Our target is a 2'-5' RNA ligase superfamily protein from Nocardioidaceae, and this sequence may be just one domain of it: MPKLHALELVPDDDGRARVRELWSALQEAGLPSQADHTKTSNQPHVTVVEAPEIPDAAIDVARARLRGMLPVTATARGVLLLGGDRVTIALGVDLHDDVVRRVLAVRVQVPDRAHRGWLPHVTLARRVPRADLGRALDIVGAPEIELRLTEVRRWDPDKGHVTTL

We start from this minibinder of 85 residues: MSRRERRRRKFAELIRRAAKAVLEVLDKLDLRGSEDEEIVIHLYKDPDGNLILDIWRFYKEDGVWKVKSKRVTYYLDGSEEIEEN

Predicted structure:
Amino acid sequence: MPKLHALELVPDDDGRARVRELWSALQEAGLPSQADHTKTSNQPHVTVVEAPEIPDAAIDVARARLRGMLPVTATARGVLLLGGDRVTIALGVDLHDDVVRRVLAVRVQVPDRAHRGWLPHVTLARRVPRADLGRALDIVGAPEIELRLTEVRRWDPDKGHVTTL
Amino acid sequence: MSRRERRRRKFAELIRRAAKAVLEVLDKLDLRGSEDEEIVIHLYKDPDGNLILDIWRFYKEDGVWKVKSKRVTYYLDGSEEIEEN
């Protein structure tokens, strides 16, 4: 399976710190957590699009339509549970319609994108066993966190690099 | 114990009830390897501080995607309300 490149919206330092508190709480409890990844590129983010490759046209649209409106305020509201046998735990993210429209303009430029629809979220943990969900939810609760999104970046999994647009 | 701490403990109880309901739903569904079914679960507070559990089940039937939804509202007084369609 090919590695997926991504375009991502990143919160400012305060928003990142608030999300990382949840990452740390899960990790300290011995549960799966995004904090398990130690690279400096590992930051809380909202994925705009993922694909085996991201065309230059999509990058151009992201610069023109999405980056140019930043910063924007979003609300991480409550916990989303996604998936199958092993569960992804994330914060659901509410965005203004204008932000959503600009994200969709980027996504349509990426024909091989991983998902047809967009469900904005910030991942807290992946592949959580069902037996651990009760403890995980006790720790995370149903928070409401204001996120000031300040940057669009590109994740390049082949080089292990992030590039701010 | 402060008023804030009592509300936090009460809310934690609501989370535990919702988590049990989530596990019951997941136990009834075989999501391993299924491309014809998807579930999205969202726990969040309403403006009054009650806990909302929204469950959306998307499934494919005769080539057409359909959705069933269920909402449970866990009130701070301990009662609950269930809405389905």

The site has two sides. One is a target strand running from Arg77 to Leu82, followed by Gly83 and Gly84 in a loop, with Val87 nearby. The other is a helical stretch carrying Arg130, Leu133, Gly134, Leu137, Asp138 and Val140, which leads into a loop at Gly141 and Ala142. Every structure here is predicted and every verdict on binding is inferred from those predictions, with nothing measured.

The binder's first strand pairs with the target strand, making backbone hydrogen bonds from Ile41 to target Leu81 and from Leu43 to target Val79. Its first helix lays Phe11, Ile15, Val22, Leu23 and Leu26 against the rest of the site. This design is the current lead as we begin, and each mutant is built on, and compared with, the current lead of the moment.

We begin with p.Leu43Tyr and p.Tyr44Ile, a mutant that is more likely to bind, by the model. On the binder's strand, Leu43 offers only its backbone bond. Tyr43 keeps that, packs against target Val79, Leu137, Gly141 and Ala142, and hydrogen-bonds to the Gly141 backbone. Next door, Ile44 retains the contact with target Arg77 and adds Gly78. Binder Asp27 also gains a salt bridge to target Arg130, while His42 loses a bond to the Arg77 backbone. A ring bridging both sides of the site is a plausible explanation, though the edits come as a pair. Both carry forward into the current lead.

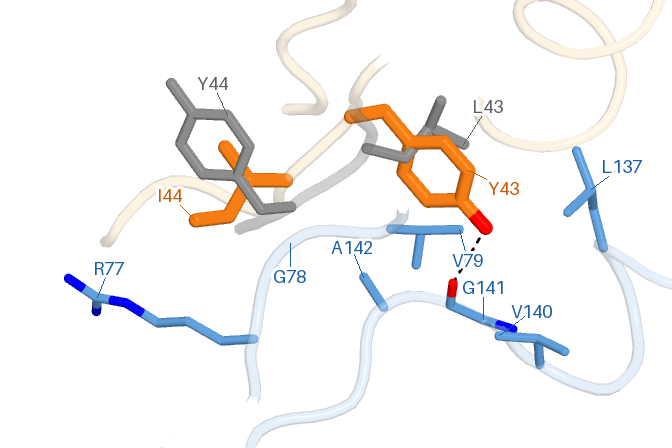
The edits p.Leu43Tyr and p.Tyr44Ile near target Arg77, Val79, Leu137 and Gly141, with old side chains gray, new ones orange and target residues blue. Only one of the repeated predictions is pictured each time, with dashes for its possible hydrogen bonds; a bond that most other predictions lack is treated as absent in the text.

Now take p.Leu26Tyr with p.His42Phe, which scores about level with the current lead. On the binder's helix, Tyr26 keeps leucine's packing and backbone bond with target Arg130 and extends to Val87 and Leu133. Phe42 covers target Gly78 and Leu80 just as histidine does. The Asp27 salt bridge disappears, perhaps offsetting the extra packing, and we keep neither edit.

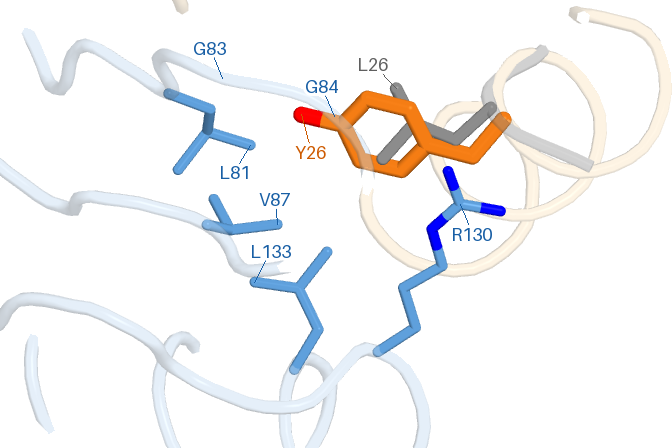
The edit p.Leu26Tyr beside target Val87, Arg130 and Leu133.

Combining p.Arg16Trp, p.Leu26Trp, p.Ile41Phe and p.Ile44Tyr also leaves the score about where it was. In the helix, Trp16 trades a salt bridge with target Asp138 for packing on Gly134, Arg135 and Asp138, while Trp26 reaches Val87 but loses the backbone bond to Arg130. In the strand, Phe41 holds target Leu81 as before, and Tyr44 gives up Gly78. Gains and losses may cancel, and the current lead stands.

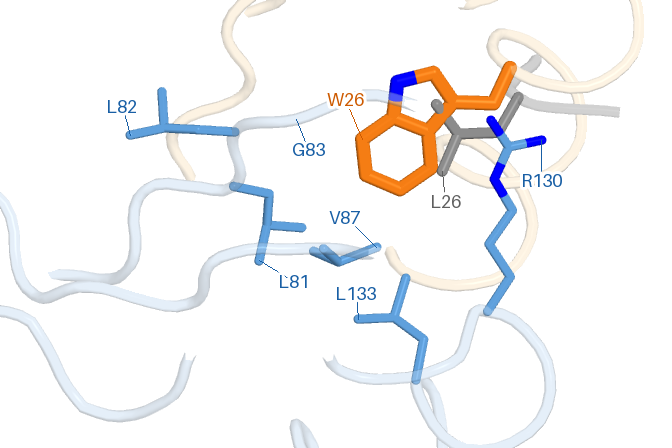
The edit p.Leu26Trp among target Leu81, Val87, Arg130 and Leu133.

With p.Leu26Val and p.Leu29Met, the mutant is inferior by the score. Val26 still touches target Arg130, but the backbone bond to that arginine now comes from Met29, in the binder's loop. Valine is shorter than leucine and less comfortable in a helix, which may matter, although we cannot separate it from the methionine. Both are dropped.

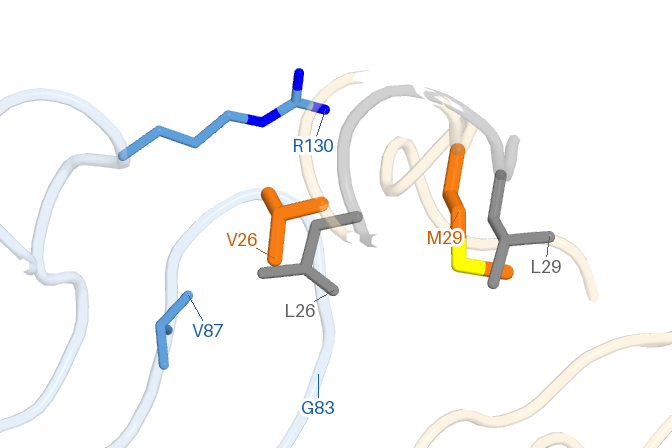
The edits p.Leu26Val and p.Leu29Met near target Gly83, Val87 and Arg130.

The pair p.Ala12Lys and p.Asn85Gly is about as likely to bind as the current lead, by the model. Binder Ala12 only grazes target Asp138, whereas lysine forms a salt bridge and a hydrogen bond to its backbone. Position 85, the binder's terminus, has no lasting contact either way. Surface charge pairs compete with water, which could explain why this one earns so little. Neither edit stays.

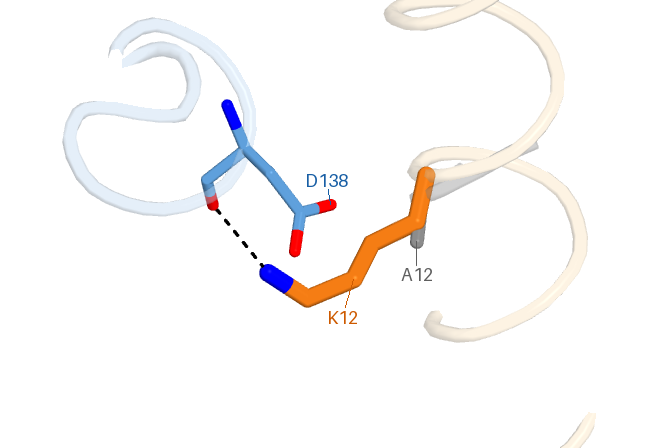
The edit p.Ala12Lys beside target Asp138.

Next come p.Leu23Glu, p.Leu26Glu, p.Tyr43Ala and p.Ile44Tyr, and together they score below the current lead. Glu23 abandons leucine's packing on target Arg130 and Leu133, though Glu26 does form a salt bridge with Arg130. Ala43 keeps only the backbone bond, and Tyr44 hardly reaches the target. The binder shifts, breaking its contacts from Ile15 to Leu137, Val22 to Leu81 and Arg16 to Asp138. A new charge pair seems poor compensation for so much lost hydrophobic contact, and we discard the set.

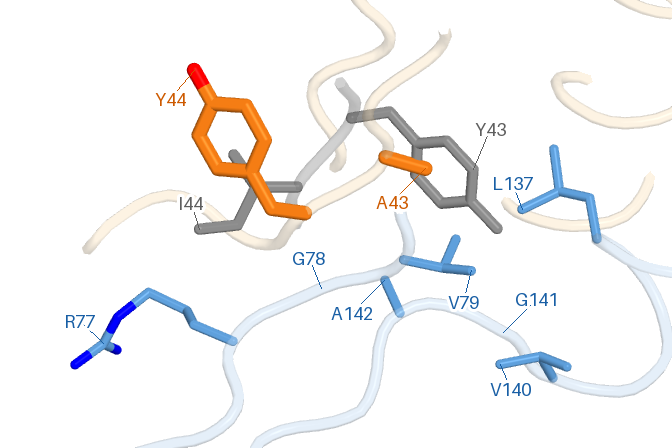
The edits p.Tyr43Ala and p.Ile44Tyr near target Arg77, Val79, Leu137 and Gly141.

What about p.Leu23Tyr with p.Tyr43Phe? This mutant is far less likely to bind, by the model. It cannot be placed on the target with confidence, so we have no new contacts to read. Phenylalanine lacks the hydroxyl that presumably bonds to target Gly141, and tyrosine may be too bulky where Leu23 meets target Arg130 and Leu133. Either could be responsible, and neither is kept.

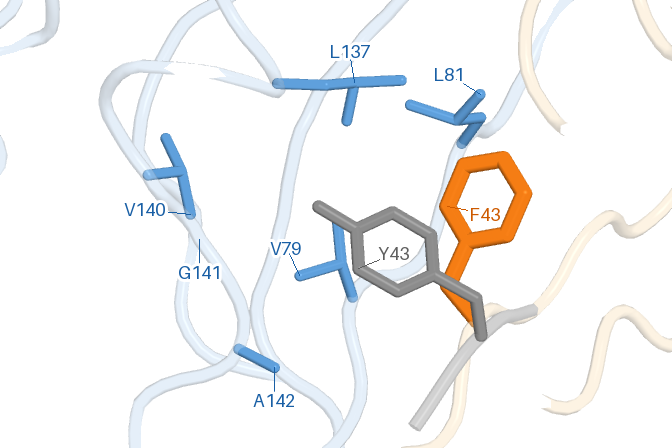
The edit p.Tyr43Phe with target Val79, Leu137, Gly141 and Ala142.

A mutant carrying p.Ala12Lys, p.Asp27Glu, p.Leu31Ala and p.His42Phe is roughly equal by the score. Lys12 again pairs with target Asp138. Glu27 lets go of the salt bridge to target Arg130, but binder Asp30 picks it up. Ala31 loses leucine's loop contact with target Gly84, and Phe42 packs as histidine does. These peripheral contacts appear to be negotiable, and the current lead is unchanged.

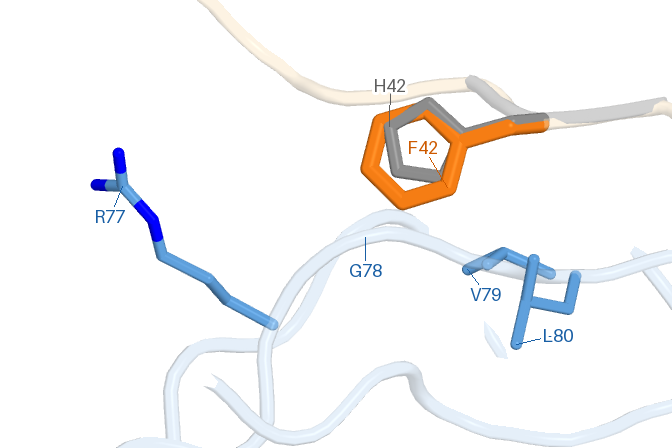
The edit p.His42Phe beside target Gly78 and Leu80.

Introducing p.Ile15Trp and p.Leu31Phe gives a mutant that scores far below the current lead. Trp15 keeps target Leu137 but loses Gly141, while Phe31 adds target Gly83 to its Gly84 contact. Along the binder's helix, both salt bridges, from Arg16 and Asp27, vanish, as does Leu23's packing on target Arg130. Tryptophan may be wedging the helix out of place, though the phenylalanine could contribute. We leave both behind.

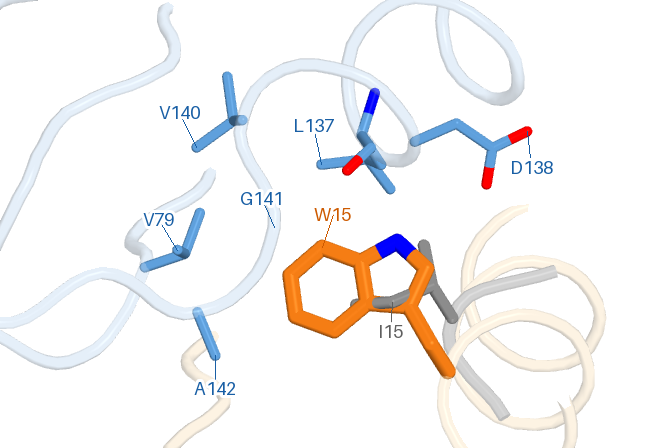
The edit p.Ile15Trp near target Leu137, Gly141 and Ala142.

Back on the binder's strand, p.Ile41Trp with p.His42Phe is less likely to bind, by the model. The contacts do not explain this: Trp41 keeps the backbone bond and packing with target Leu81, Phe42 keeps Gly78 and Leu80, and the helix even gains contacts. Since Phe42 has appeared in mutants that held level, suspicion falls on the bulky tryptophan. The pair is set aside.

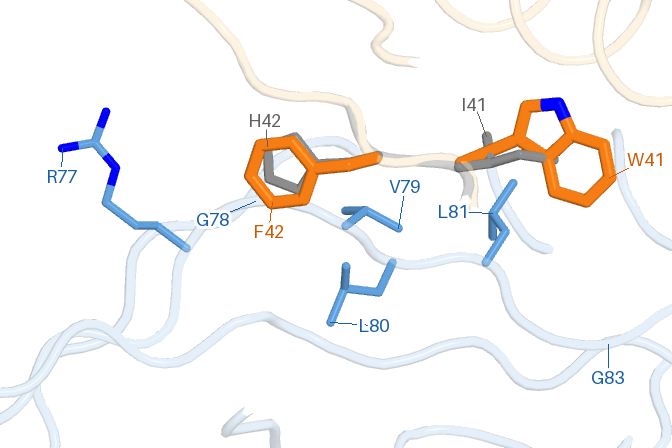
The edits p.Ile41Trp and p.His42Phe along target Gly78, Leu80 and Leu81.

Now consider p.Leu26Tyr, p.Glu38Asn, p.Ile41Phe and p.Glu83Val, a combination that is superior by the score. Tyr26 gives up the backbone bond to target Arg130, but hydrogen-bonds to the backbone of target Gly83 and packs on Gly84, Val87 and Arg130. Glycines leave backbone accessible, which suits a ring with a polar tip. Phe41 preserves the Leu81 contacts, and the Asp27 salt bridge is lost. Binder positions 38 and 83 shed negative charges without steadily touching the target. Tyr26 and Phe41 have each appeared without a gain, so no single edit can claim the credit. All four enter the current lead.

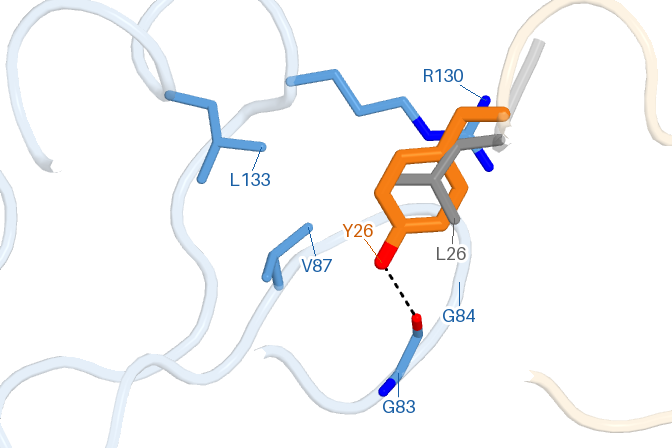
The edit p.Leu26Tyr among target Gly83, Gly84, Val87 and Arg130.

On this background, p.Ala12Lys with p.His42Phe scores about the same. Here Lys12 merely brushes target Asp138, as alanine does, and Phe42 again rests on target Gly78 and Leu80. With essentially the same interface, we retain the current lead.

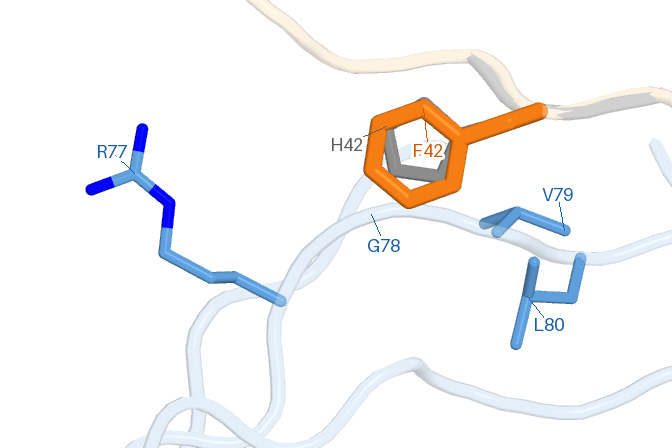
The edit p.His42Phe facing target Arg77, Gly78, Val79 and Leu80.

Pair p.His42Phe with p.Lys45His instead, and the mutant is markedly inferior by the score. Binder position 45 only skims the target with either side chain, yet the strand pairing changes. Phe42 takes over the backbone bond to target Leu81 from Phe41, Phe41 moves onto Leu82, and Val40 loses that contact. The strand seems to have slipped by one residue. Phe42 was just tolerated on this background, which points to His45 or the combination. Neither edit is adopted.

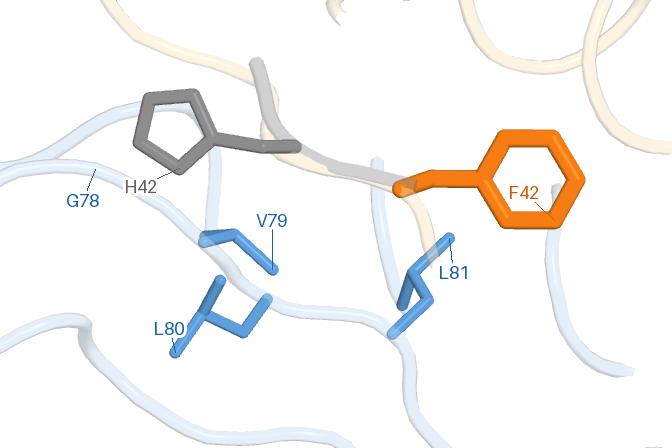
The edit p.His42Phe with target Gly78, Val79, Leu80 and Leu81.

The set p.Arg16His, p.Leu23Arg, p.Tyr26Asn and p.Tyr43Trp is much less likely to bind, by the model. His16 loses the salt bridge to target Asp138. Arg23 leaves target Arg130 and Leu133 for Gly134, possibly repelled by the like charge. Asn26 holds Arg130 but surrenders Gly83, Gly84 and Val87. Trp43 still bonds to the target's Gly141 backbone, but no longer packs on Gly141 or Ala142. The damage is too widespread to assign to one edit, and all are rejected.

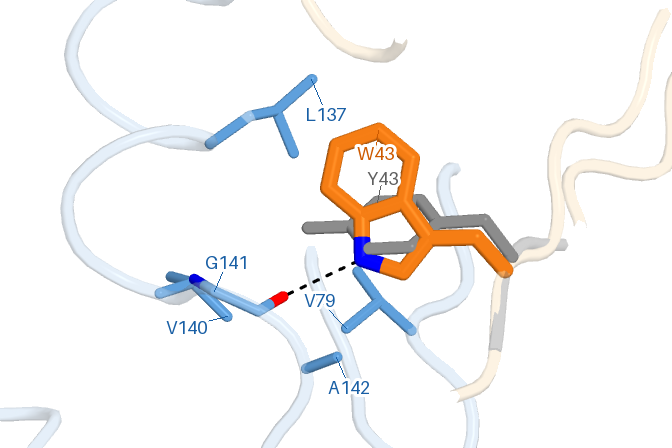
The edit p.Tyr43Trp near target Val79, Leu137, Gly141 and Ala142.

With p.Arg4Glu and p.Asp46Lys, the mutant scores on a par with the current lead. Neither binder position, one in the helix and one in the strand, has a persistent target contact before or after. That is presumably why reversing their charges matters little, and we keep the original residues.

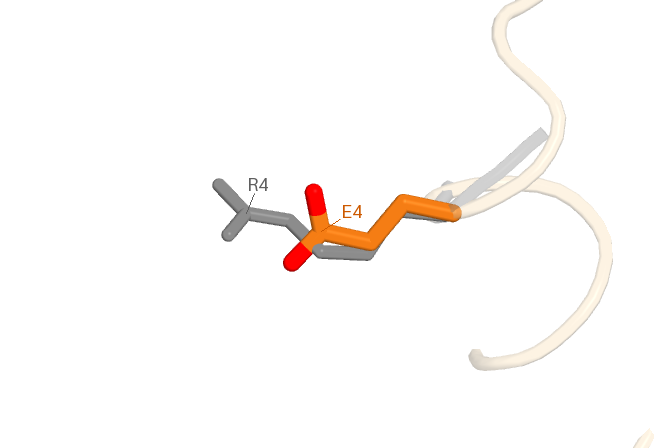
The edit p.Arg4Glu, with no target residue close enough to be drawn.

The best design overall therefore carries p.Leu26Tyr, p.Glu38Asn, p.Ile41Phe, p.Leu43Tyr, p.Tyr44Ile and p.Glu83Val. It scores above the start, and its interface is predicted with confidence. Here is its sequence: MSRRERRRRKFAELIRRAAKAVLEVYDKLDLRGSEDENIVFHYIKDPDGNLILDIWRFYKEDGVWKVKSKRVTYYLDGSEEIVEN

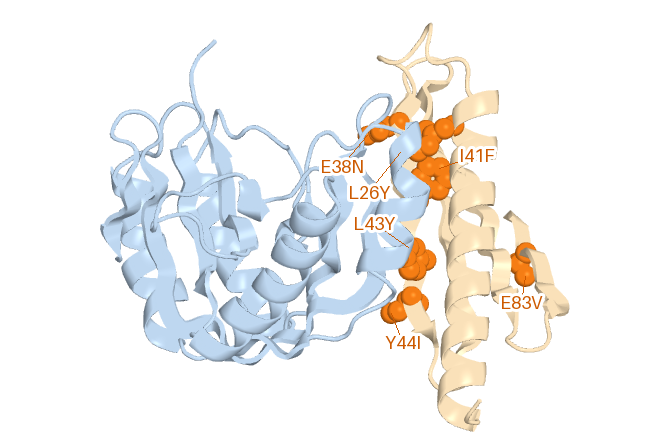
The whole final complex, with the target pale blue, the binder pale orange and side chains that differ from the start as orange spheres.

So what does this target want? The predictions favor a binder strand held in register, with positions 41 and 43 bonded to the backbone of target Leu81 and Val79. They favor tyrosine at 43, spanning Val79 and Leu137 and bonding to Gly141, with isoleucine beside it at 44. Position 41 takes isoleucine or phenylalanine, and 42 can take histidine or phenylalanine.

On the binder's helix, they favor medium aliphatic side chains at 15 and 23, against target Leu137 and Leu133, supported by Phe11 and Val22. Position 26 suits a large, mostly hydrophobic residue, with tyrosine able to reach the target's glycine loop. Individual salt bridges look dispensable, and adding one brings no clear gain.

The cautions all come from combined edits, so hold them loosely. The predictions disfavor tryptophan at 15 or 41, histidine at 45, and smaller or charged residues at 26. They also disfavor replacing Leu23 or Tyr43, though those two positions only ever fail together, so we cannot say which matters more.